# Designing a minibinder against a plant alpha-galactosidase

A tryptophan on one of the target's strands was the landmark of this site, which also took in neighbouring strands, several loops and a helical stretch near the start of the chain. The target was an alpha-galactosidase from a flowering plant, possibly a single domain of it, and the binder was an 89-residue helical minibinder. Every structure and binding verdict here came from prediction, and none was measured.

Target sequence: MTKETVEILTNKEVIAVNQDPLGVQAKKVRMEGDLEIWAGPLSGYRTAVVLLNRAKMGEPTTIIANWDDLAIPPNMLMEARDLWKHETLKEPIQDKLNVNVGPHSCRMFILTPILPVA

Starting binder: DDDEEEFRRFARKANRKFVDKLLDVIDGDDDEDDIEEKLEDALEDFLKKVKKKASSSQRSEVAEELEDLLDDEDDPFEPILALLFLISR

Predicted structure:
């Protein structure tokens, strides 16, 4: 078993997405060639996203997930958590998630709304 | 569609058992060699079940995607595992 496989199977952040109480399964929301976007809602108005590059070889490719593709209201400001790296992007994102994904690979994110202060 | 819902229902049930096993292994006191062996056994059982159901789920888009990803690998890889965690909860 590879180290990457062990890391995913023991990744408690990924497991927590799987155990999320909302219980809504993800679906493929966009496909273009070898590039796919899978997404589904989580509790707390969060969104889980997998950006998949099915190409077997080649250079990393940019995959763009628009808020419309992800069923996120337009102009919503989101915090992006990278579940592979266990890192939060330092700047909030708006309108789209833009990620480089290597061949035969994917990236997995949780998007969390940043609510305005009342 | 009925075939899509049937596959997703199967995958949810199989995934629940799989994740229960993962959590048991993670929270246990086994050493690293025993942990890896238990994870490999649990994963192998889960993937075998999913692959068998996917091959008989002719009209499920998600089953077709998973089967395609599984056909080219002897070992599971990040995309197939990520999708399994998202589509089978």
């Amino acid at each position: 078993m590879t180290k990457e496989t062990v890391e995913i199977l023991t990744n408690k952040e990924v497991i927590a997405v799987n155990q999320d109480p909302l219980g809504v399964q993800a679906k493929k929301v966009r496909m273009e060639g070898d590039l796919e976007i899978w997404a589904g809602p989580l509790s707390g108005y969060r969104t889980a996203v997998v950006l998949l590059n099915r190409a077997k070889m080649g250079e990393p490719t940019t995959i763009i997930a628009n808020w419309d593709d992800l069923a996120i209201p337009p102009n919503m400001l989101m915090e992006a958590r990278d579940l592979w790296k266990h890192e939060t992007l330092k700047e909030p994102i708006q309108d789209k998630l833009n990620v480089n994904v290597g061949p035969h690979s994917c990236r997995m994110f949780i998007l969390t709304p940043i609510l305005p202060v009342a | 569609d009925d075939d899509e819902e049937e596959f997703r229902r199967f995958a949810r049930k199989a995934n629940r058992k799989f994740v229960d096993k993962l959590l048991d292994v993670i929270d246990g006191d086994d050493d690293e060699d025993d942990i890896e062996e238990k994870l490999e056994d649990a994963l192998e059982d889960f993937l075998k079940k999913v692959k068998k159901k996917a091959s008989s789920s002719q009209r499920s888009e998600v089953a077709e995607e998973l089967e395609d990803l599984l056909d080219d690998e002897d070992d599971p890889f990040e995309p197939i595992l990520a999708l399994l965690f998202l589509i089978s909860r």

The landmark, target Trp38, lay against the binder's third and fourth helices. All mutations were in the binder, and each mutant was built on and compared with the best design so far, the incumbent.

## Mutant 1

Following Asn15 to Ala, Pro79 to Ala and Leu86 to Met, the binder was predicted to bind about as tightly as the incumbent, which stayed. Position 15 lost its hydrogen bond to target Asn18, position 79 left target Leu52, Ser105 and Cys106, and Met86 gave up leucine's packing on target Ala26, Val50 and Met108. The pose shifted, and new contacts, including a salt bridge from binder Asp72 to target Arg54, may have compensated.

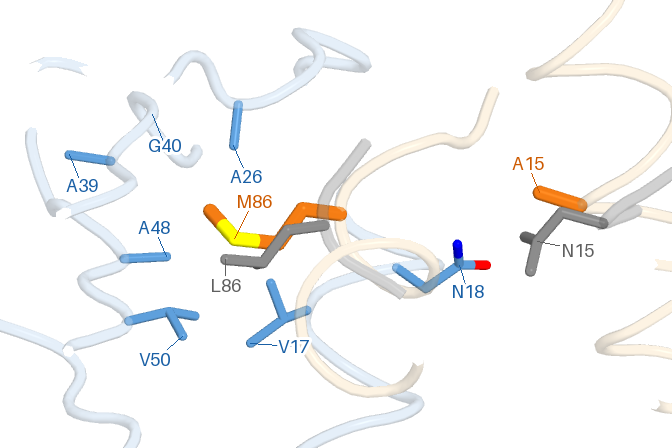
Leu86 to Met and Asn15 to Ala near target Asn18, Ala26 and Val50, with old side chains gray, new ones orange and target residues blue. Here and below, any dashes link polar atoms that lie close in one sampled model; the description keeps to bonds found in a majority of the models.

## Mutant 2

The Leu81 to Ile variant was judged likely to bind about as well as the incumbent, and was not kept. In helix 4, leucine had rested on target Thr5, Ile8 and Leu9, whereas isoleucine met target Leu52. One hydrophobic contact surface seemed to stand in for another.

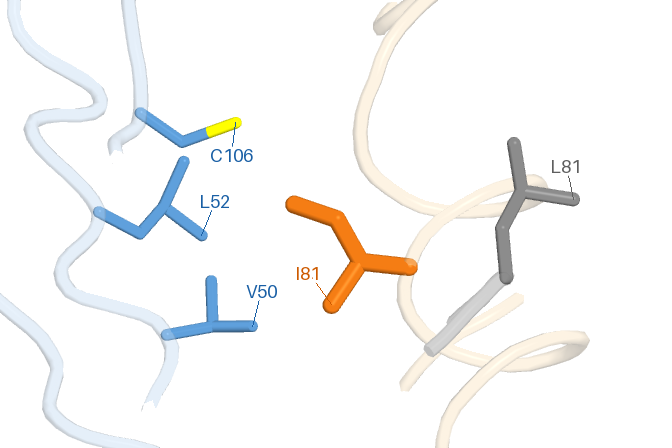
Leu81 to Ile near target Val50, Leu52 and Cys106, with the old binder laid onto the new pose.

## Mutant 3

Phe77 to Tyr, Leu83 to Ser and Phe85 to His, compared with the incumbent, produced looser predicted binding. Tyr77 kept target His104 and added Leu52, but Ser83 left target Trp38 and Val50, and His85 lost target Leu9, Val14 and Asn18. The pose moved. Making helix 4's hydrophobic face more polar was the probable cost.

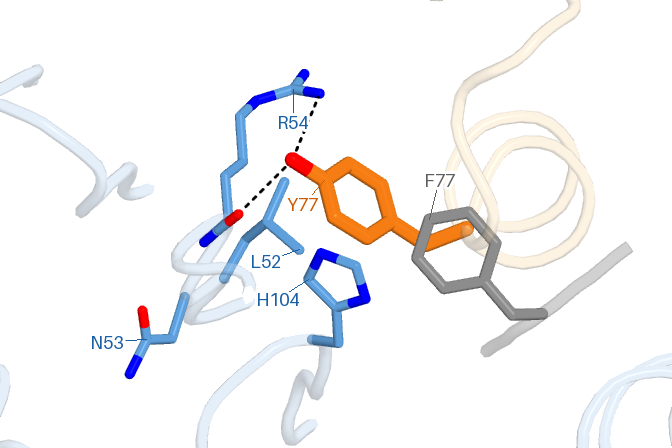
Phe77 to Tyr beside target Leu52, Arg54 and His104.

## Mutant 4

With Val19 to Lys, Pro79 to Trp and Leu86 to Ile, predicted binding went down sharply. Lys19 kept target Gln19 and added Ile15. Trp79 traded target Leu52, Ser105 and Cys106 for Thr5, while Ile86 lost the packing and backbone hydrogen bond at target Ala26. Mutant 1 had tolerated losses at both positions, so tryptophan's bulk, isoleucine's branching or the new charge may have made this shifted pose poorer.

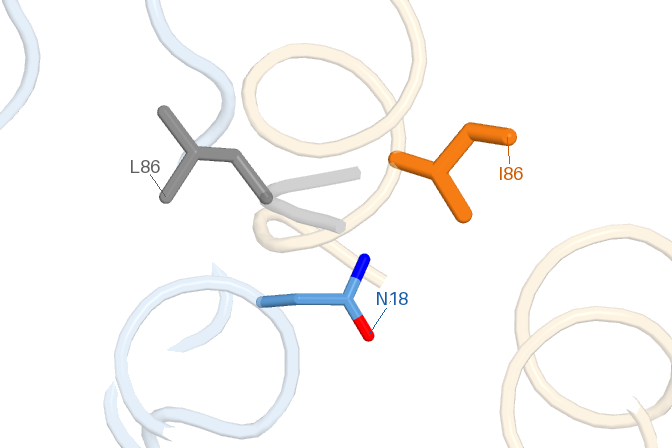
Leu86 to Ile near target Asn18, with the old binder laid onto the new pose.

## Mutant 5

In the predictions, Phe18 to Met, Leu23 to Asp and Arg89 to Ala appeared to compromise binding. The two helix 1 mutations removed packing on target Leu9 and Ile15. The terminal arginine had hydrogen-bonded to the backbone of target Val17, Val24 and Pro41, which alanine's methyl group could not do. Any of these losses could have mattered.

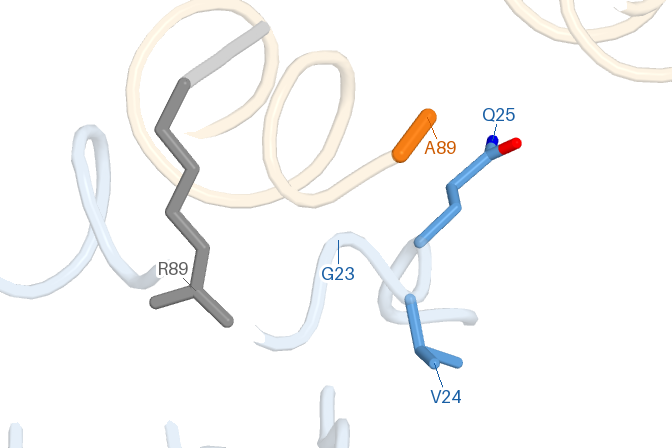
Arg89 to Ala near target Gly23, Val24 and Gln25, with the old binder laid onto the new pose.

## Mutant 6

After Leu39 to Trp, Glu73 to Asn and Glu78 to Phe, the binder was expected to bind far less tightly. The original residues had touched target Met1, His104 and Ile8, respectively. The mutant had no reliable pose, so crowding by the new aromatic rings remained only a guess.

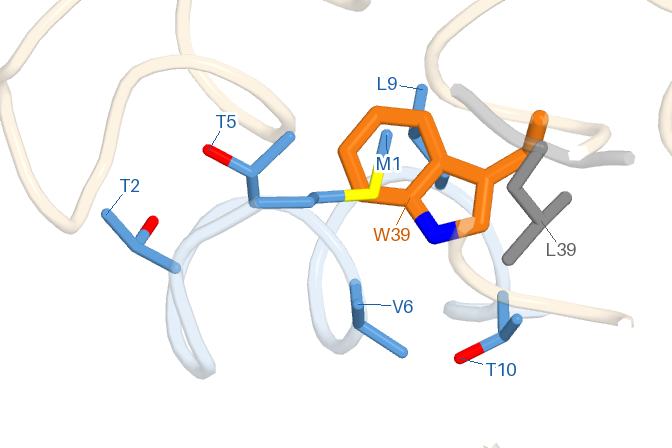
Leu39 to Trp near target Met1, Val6 and Leu9, with the variant laid onto the earlier design's pose.

## Mutant 7

The variant carrying Ile26 to Lys, Glu36 to Asn and Leu43 to Phe was predicted to bind far less avidly than the incumbent. Ile26 had lain against target Thr10, Glu36 against target Met1, and Leu43 against target Met1 and Leu9. It could not be placed with confidence, perhaps because added charge and bulk suited this largely nonpolar patch poorly.

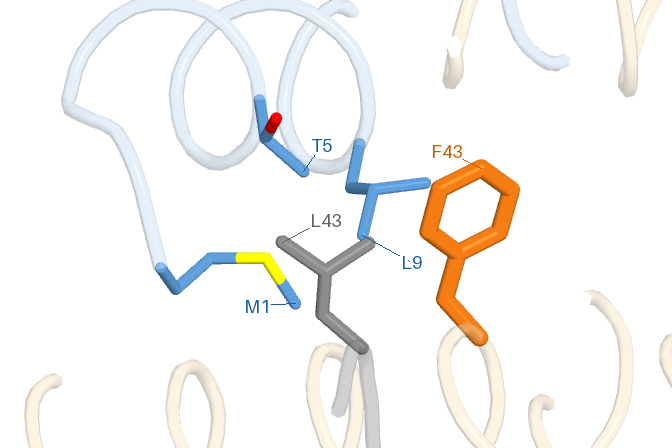
Leu43 to Phe near target Met1, Thr5 and Leu9.

## Mutant 8

Asp75 to Met produced tighter predicted binding, and this mutant became the incumbent. In the loop before helix 4, aspartate had only grazed target Thr2. Methionine settled against target His104, which also gained packing from binder Pro76 and a hydrogen bond from the backbone of binder Asp74. A flexible, nonpolar side chain plausibly covered the ring and helped seat the loop.

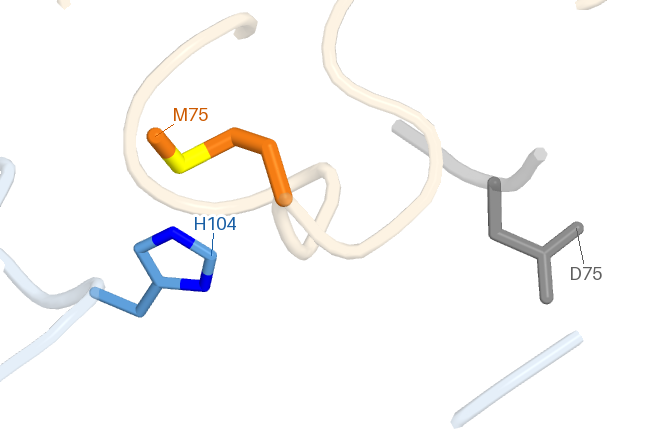
Asp75 to Met beside target His104, with the old binder laid onto the new pose.

## Mutant 9

Predicted binding fell with Leu23 to Ile, Glu36 to Arg and Arg89 to Tyr. Positions 23 and 36 lost what had been marginal contacts, and the pose shifted. In this incumbent Arg89 had formed a salt bridge with target Asp20 and hydrogen bonds to the backbone of target Val24 and Pro41. Uncharged tyrosine kept none of these, though it could not be blamed alone.

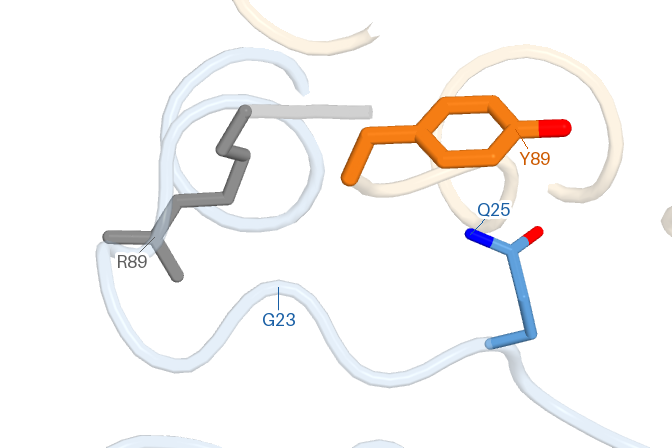
Arg89 to Tyr near target Gly23 and Gln25, with the old binder laid onto the new pose.

## Mutant 10

As modelled, Ala82 to Trp, Leu84 to Tyr and Arg89 to Met appeared to compromise binding severely. Ala82 had fitted against target Val50 and Trp84, and tryptophan, probably too large for that space, merely brushed target Thr5 in a displaced pose. Tyr84 lost a faint contact with target Asn18, and Met89 retained none of arginine's interactions.

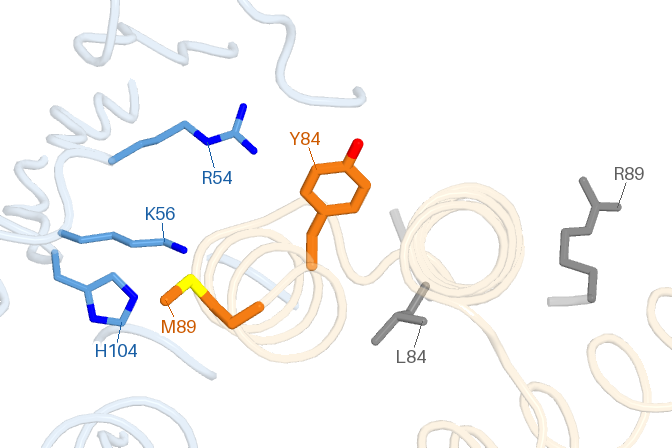
Arg89 to Met and Leu84 to Tyr, with target Arg54, Lys56 and His104 drawn and the old binder laid onto the new pose.

## Mutant 11

Following Leu43 to Ile, Leu83 to Phe and Arg89 to Ser, the binder was predicted to bind less tightly. Ile43 scarcely reached target Leu9, and Phe83 held target Trp38 but lost Val50. Ser89 kept target Asn18 and the hydrogen bond to Val24, without the salt bridge to target Asp20. Several partial losses probably added up.

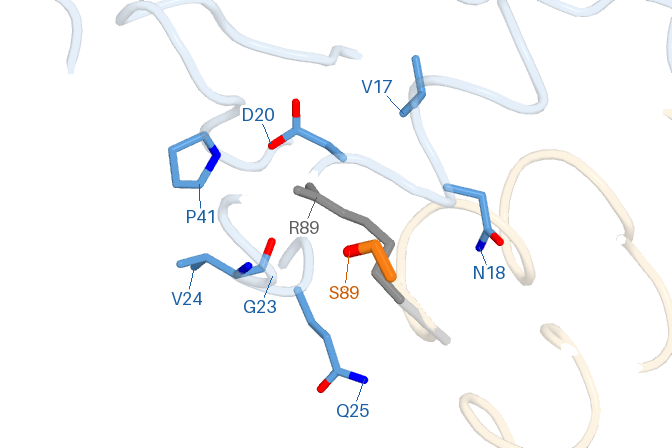
Arg89 to Ser among target Asn18, Asp20, Val24 and Pro41.

## Mutant 12

The variant with Asn15 to Ala, Ala82 to Ser and Leu83 to Val was judged likely to bind far less avidly. No dependable pose emerged. Asn15 had hydrogen-bonded to target Asn18, and the helix 4 pair had covered target Trp38, Val50 and Trp84. Ala15 had been tolerated in mutant 1, which cast some suspicion on the pair, where valine offered less reach than leucine.

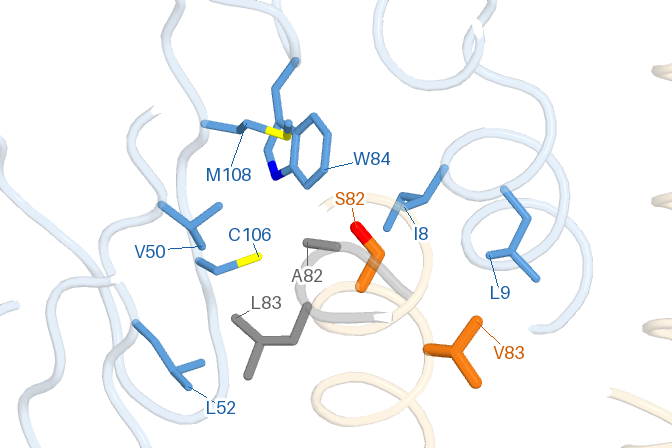
Ala82 to Ser and Leu83 to Val near target Val50, Leu52 and Trp84.

## Mutant 13

Ala82 to Asn, compared with the incumbent, gave looser computed binding. Asparagine lost alanine's contacts with target Val50 and Trp84, and neighbouring binder Leu83 also came away from target Val50. This single mutation suggested that the space was too tight for an amide side chain.

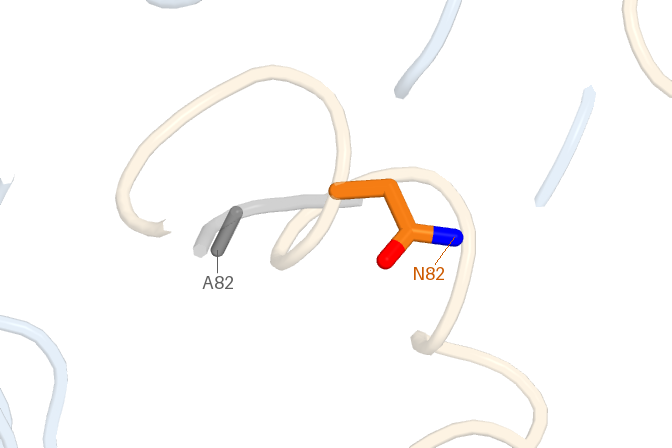
Ala82 to Asn, with the old binder laid onto the new pose and no target residue close enough to draw.

## Mutant 14

With Glu40 to Arg, predicted binding stayed about level, and the incumbent remained. Both residues of helix 2 lay against target Met1. The contact presumably used the aliphatic stem they share, leaving the charge of little consequence.

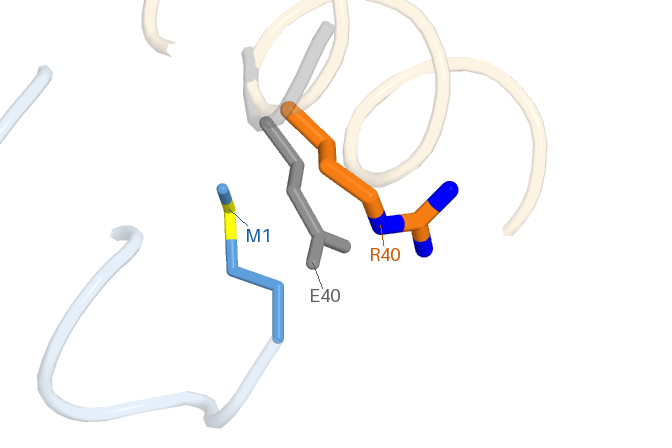
Glu40 to Arg beside target Met1.

## Mutant 15

In the predictions, Glu73 to Pro, Ala82 to Ser and Ser88 to Val appeared to boost binding, and all three were carried forward. Position 73 had no stable target contact before or after. Ser82 stayed on target Val50 and hydrogen-bonded to target Trp84, apparently small enough to fit where asparagine had not. Position 88 went from skimming target Gln25 to a hydrogen bond between its backbone and target Asn18. Since Ser82 had also appeared in mutant 12, the credit belonged to the combination.

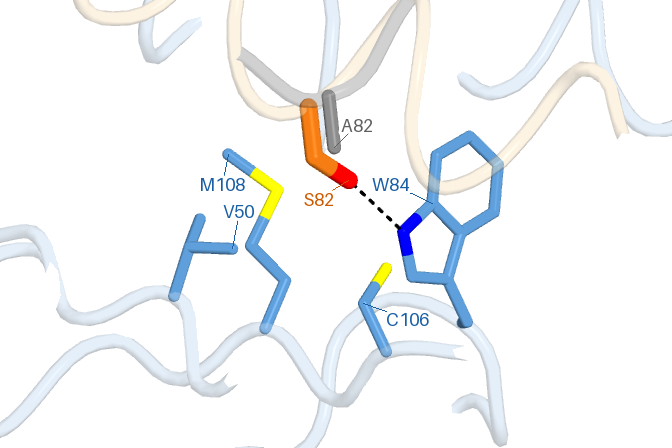
Ala82 to Ser among target Val50, Trp84, Cys106 and Met108.

## Mutant 16

After Leu39 to Val, the binder was expected to bind less tightly than the incumbent. Leucine in helix 2 had spanned target Met1, Val6, Leu9 and Thr10, whereas valine reached only Met1 and Leu9. The shorter side chain probably left this patch underfilled.

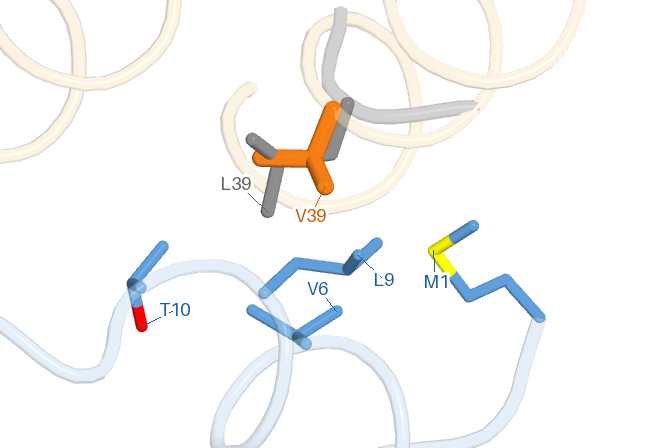
Leu39 to Val facing target Met1, Val6, Leu9 and Thr10.

## Mutant 17

The Glu36 to Arg variant was predicted to bind far less avidly than the incumbent. Glutamate had rested on target Met1, while arginine found no lasting partner, and binder Arg8 and Val19 lost target Gln25 and Gln19. Charge reversal may have disturbed how the helices sat, but the contacts did not explain so large a drop.

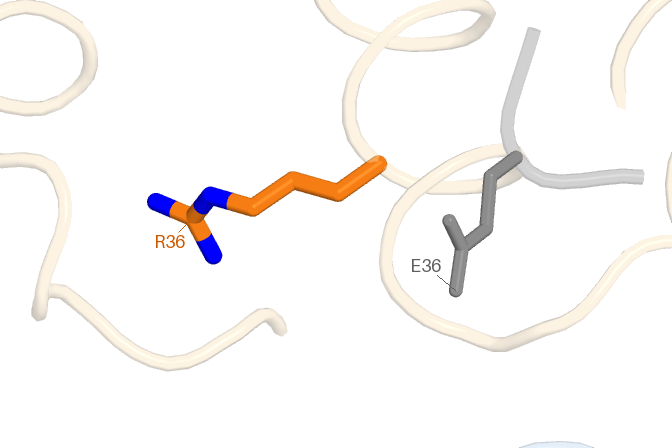
Glu36 to Arg, with the old binder laid onto the new pose and no target residue close enough to draw.

## Mutant 18

Val62 to Thr, Ala63 to Gly and Glu65 to Ile, all in helix 3, produced tighter predicted binding and gave a new incumbent. Thr62 gained a hydrogen bond to target Gln25, while position 63 remained out of contact. Ile65 kept the packing on target Trp38 but gave up salt bridges to target Lys28 and Arg54, along with an unfavorable approach to target Glu36. Binder Asp68 now paired with target Arg54. A nonpolar partner for the indole and relief of repulsion may both have helped, though no mutation was isolated.

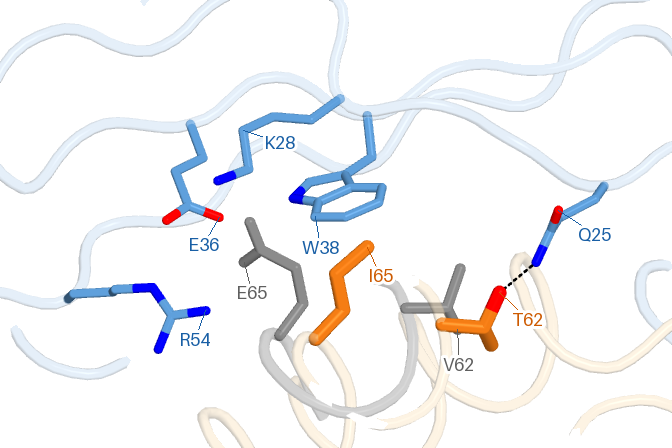
Glu65 to Ile and Val62 to Thr near target Gln25, Lys28, Glu36, Trp38 and Arg54.

## Mutant 19

Predicted binding dropped steeply with Leu43 to Gly, Asp68 to Ala and Leu86 to Asp. Gly43 lost target Leu9, and Ala68 lost the salt bridge to target Arg54. Asp86 kept leucine's contacts with target Ala26, Val50 and Met108, but placed a carboxylate among nonpolar side chains. Burying that charge was probably costly, on top of the other losses.

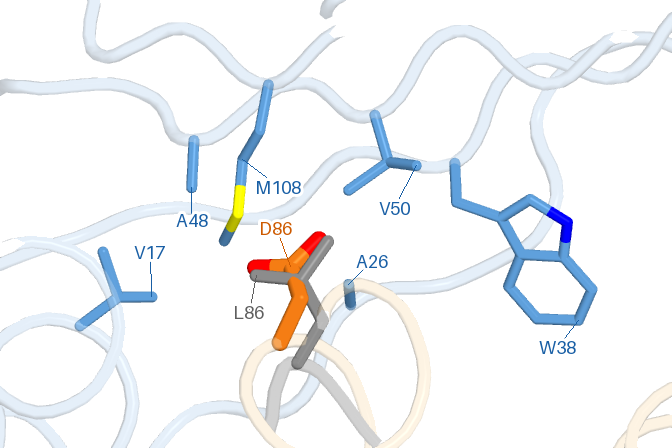
Leu86 to Asp among target Ala26, Trp38, Val50 and Met108.

## The final design and what the target wanted

The best design was mutant 18, predicted to bind far better than the start, with a confidently modelled interface. It carried Val62 to Thr, Ala63 to Gly, Glu65 to Ile, Glu73 to Pro, Asp75 to Met, Ala82 to Ser and Ser88 to Val.

Final binder: DDDEEEFRRFARKANRKFVDKLLDVIDGDDDEDDIEEKLEDALEDFLKKVKKKASSSQRSETGEILEDLLDDPDMPFEPILSLLFLIVR

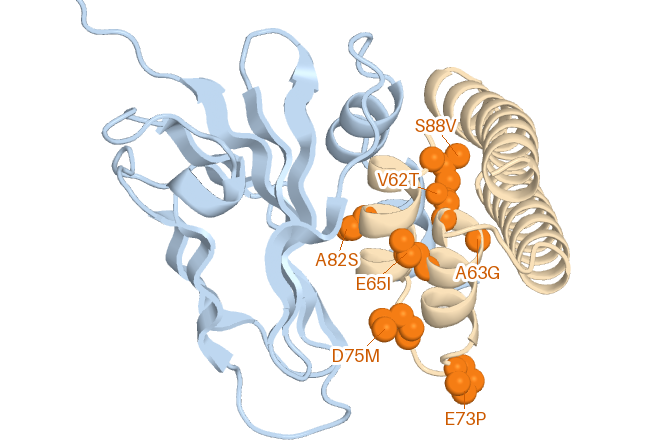
The whole final complex, with the target pale blue, the binder pale orange and side chains that differ from the start as orange spheres.

The predictions favored a mostly hydrophobic helix 4 at the centre: binder Leu83 on target Trp38 and Val50, Phe85 on target Val14 and Ile15, and Leu86 on target Ala26, Val50 and Met108. Binder position 82 suited a small residue, alanine or serine, beside target Trp84. Around this core they favored binder Met75 on target His104, Leu39 and Leu43 on target Leu9 and its surroundings, and Ile65 on target Trp38.

At the rim they favored polar partners: binder Thr62 for target Gln25, Asp68 for target Arg54 and Arg89 for target Asp20. Every mutant that replaced Arg89, Leu83 or Leu43 had weaker predicted binding, although each carried other mutations too.

The clearest changes to avoid, each disfavored on its own, were asparagine at binder position 82, valine at 39 and arginine at 36. Tryptophan at 39, 79 or 82 and aspartate at 86 were suspect only from combinations. The predictions left room for isoleucine at binder position 81 and for either charge at 40.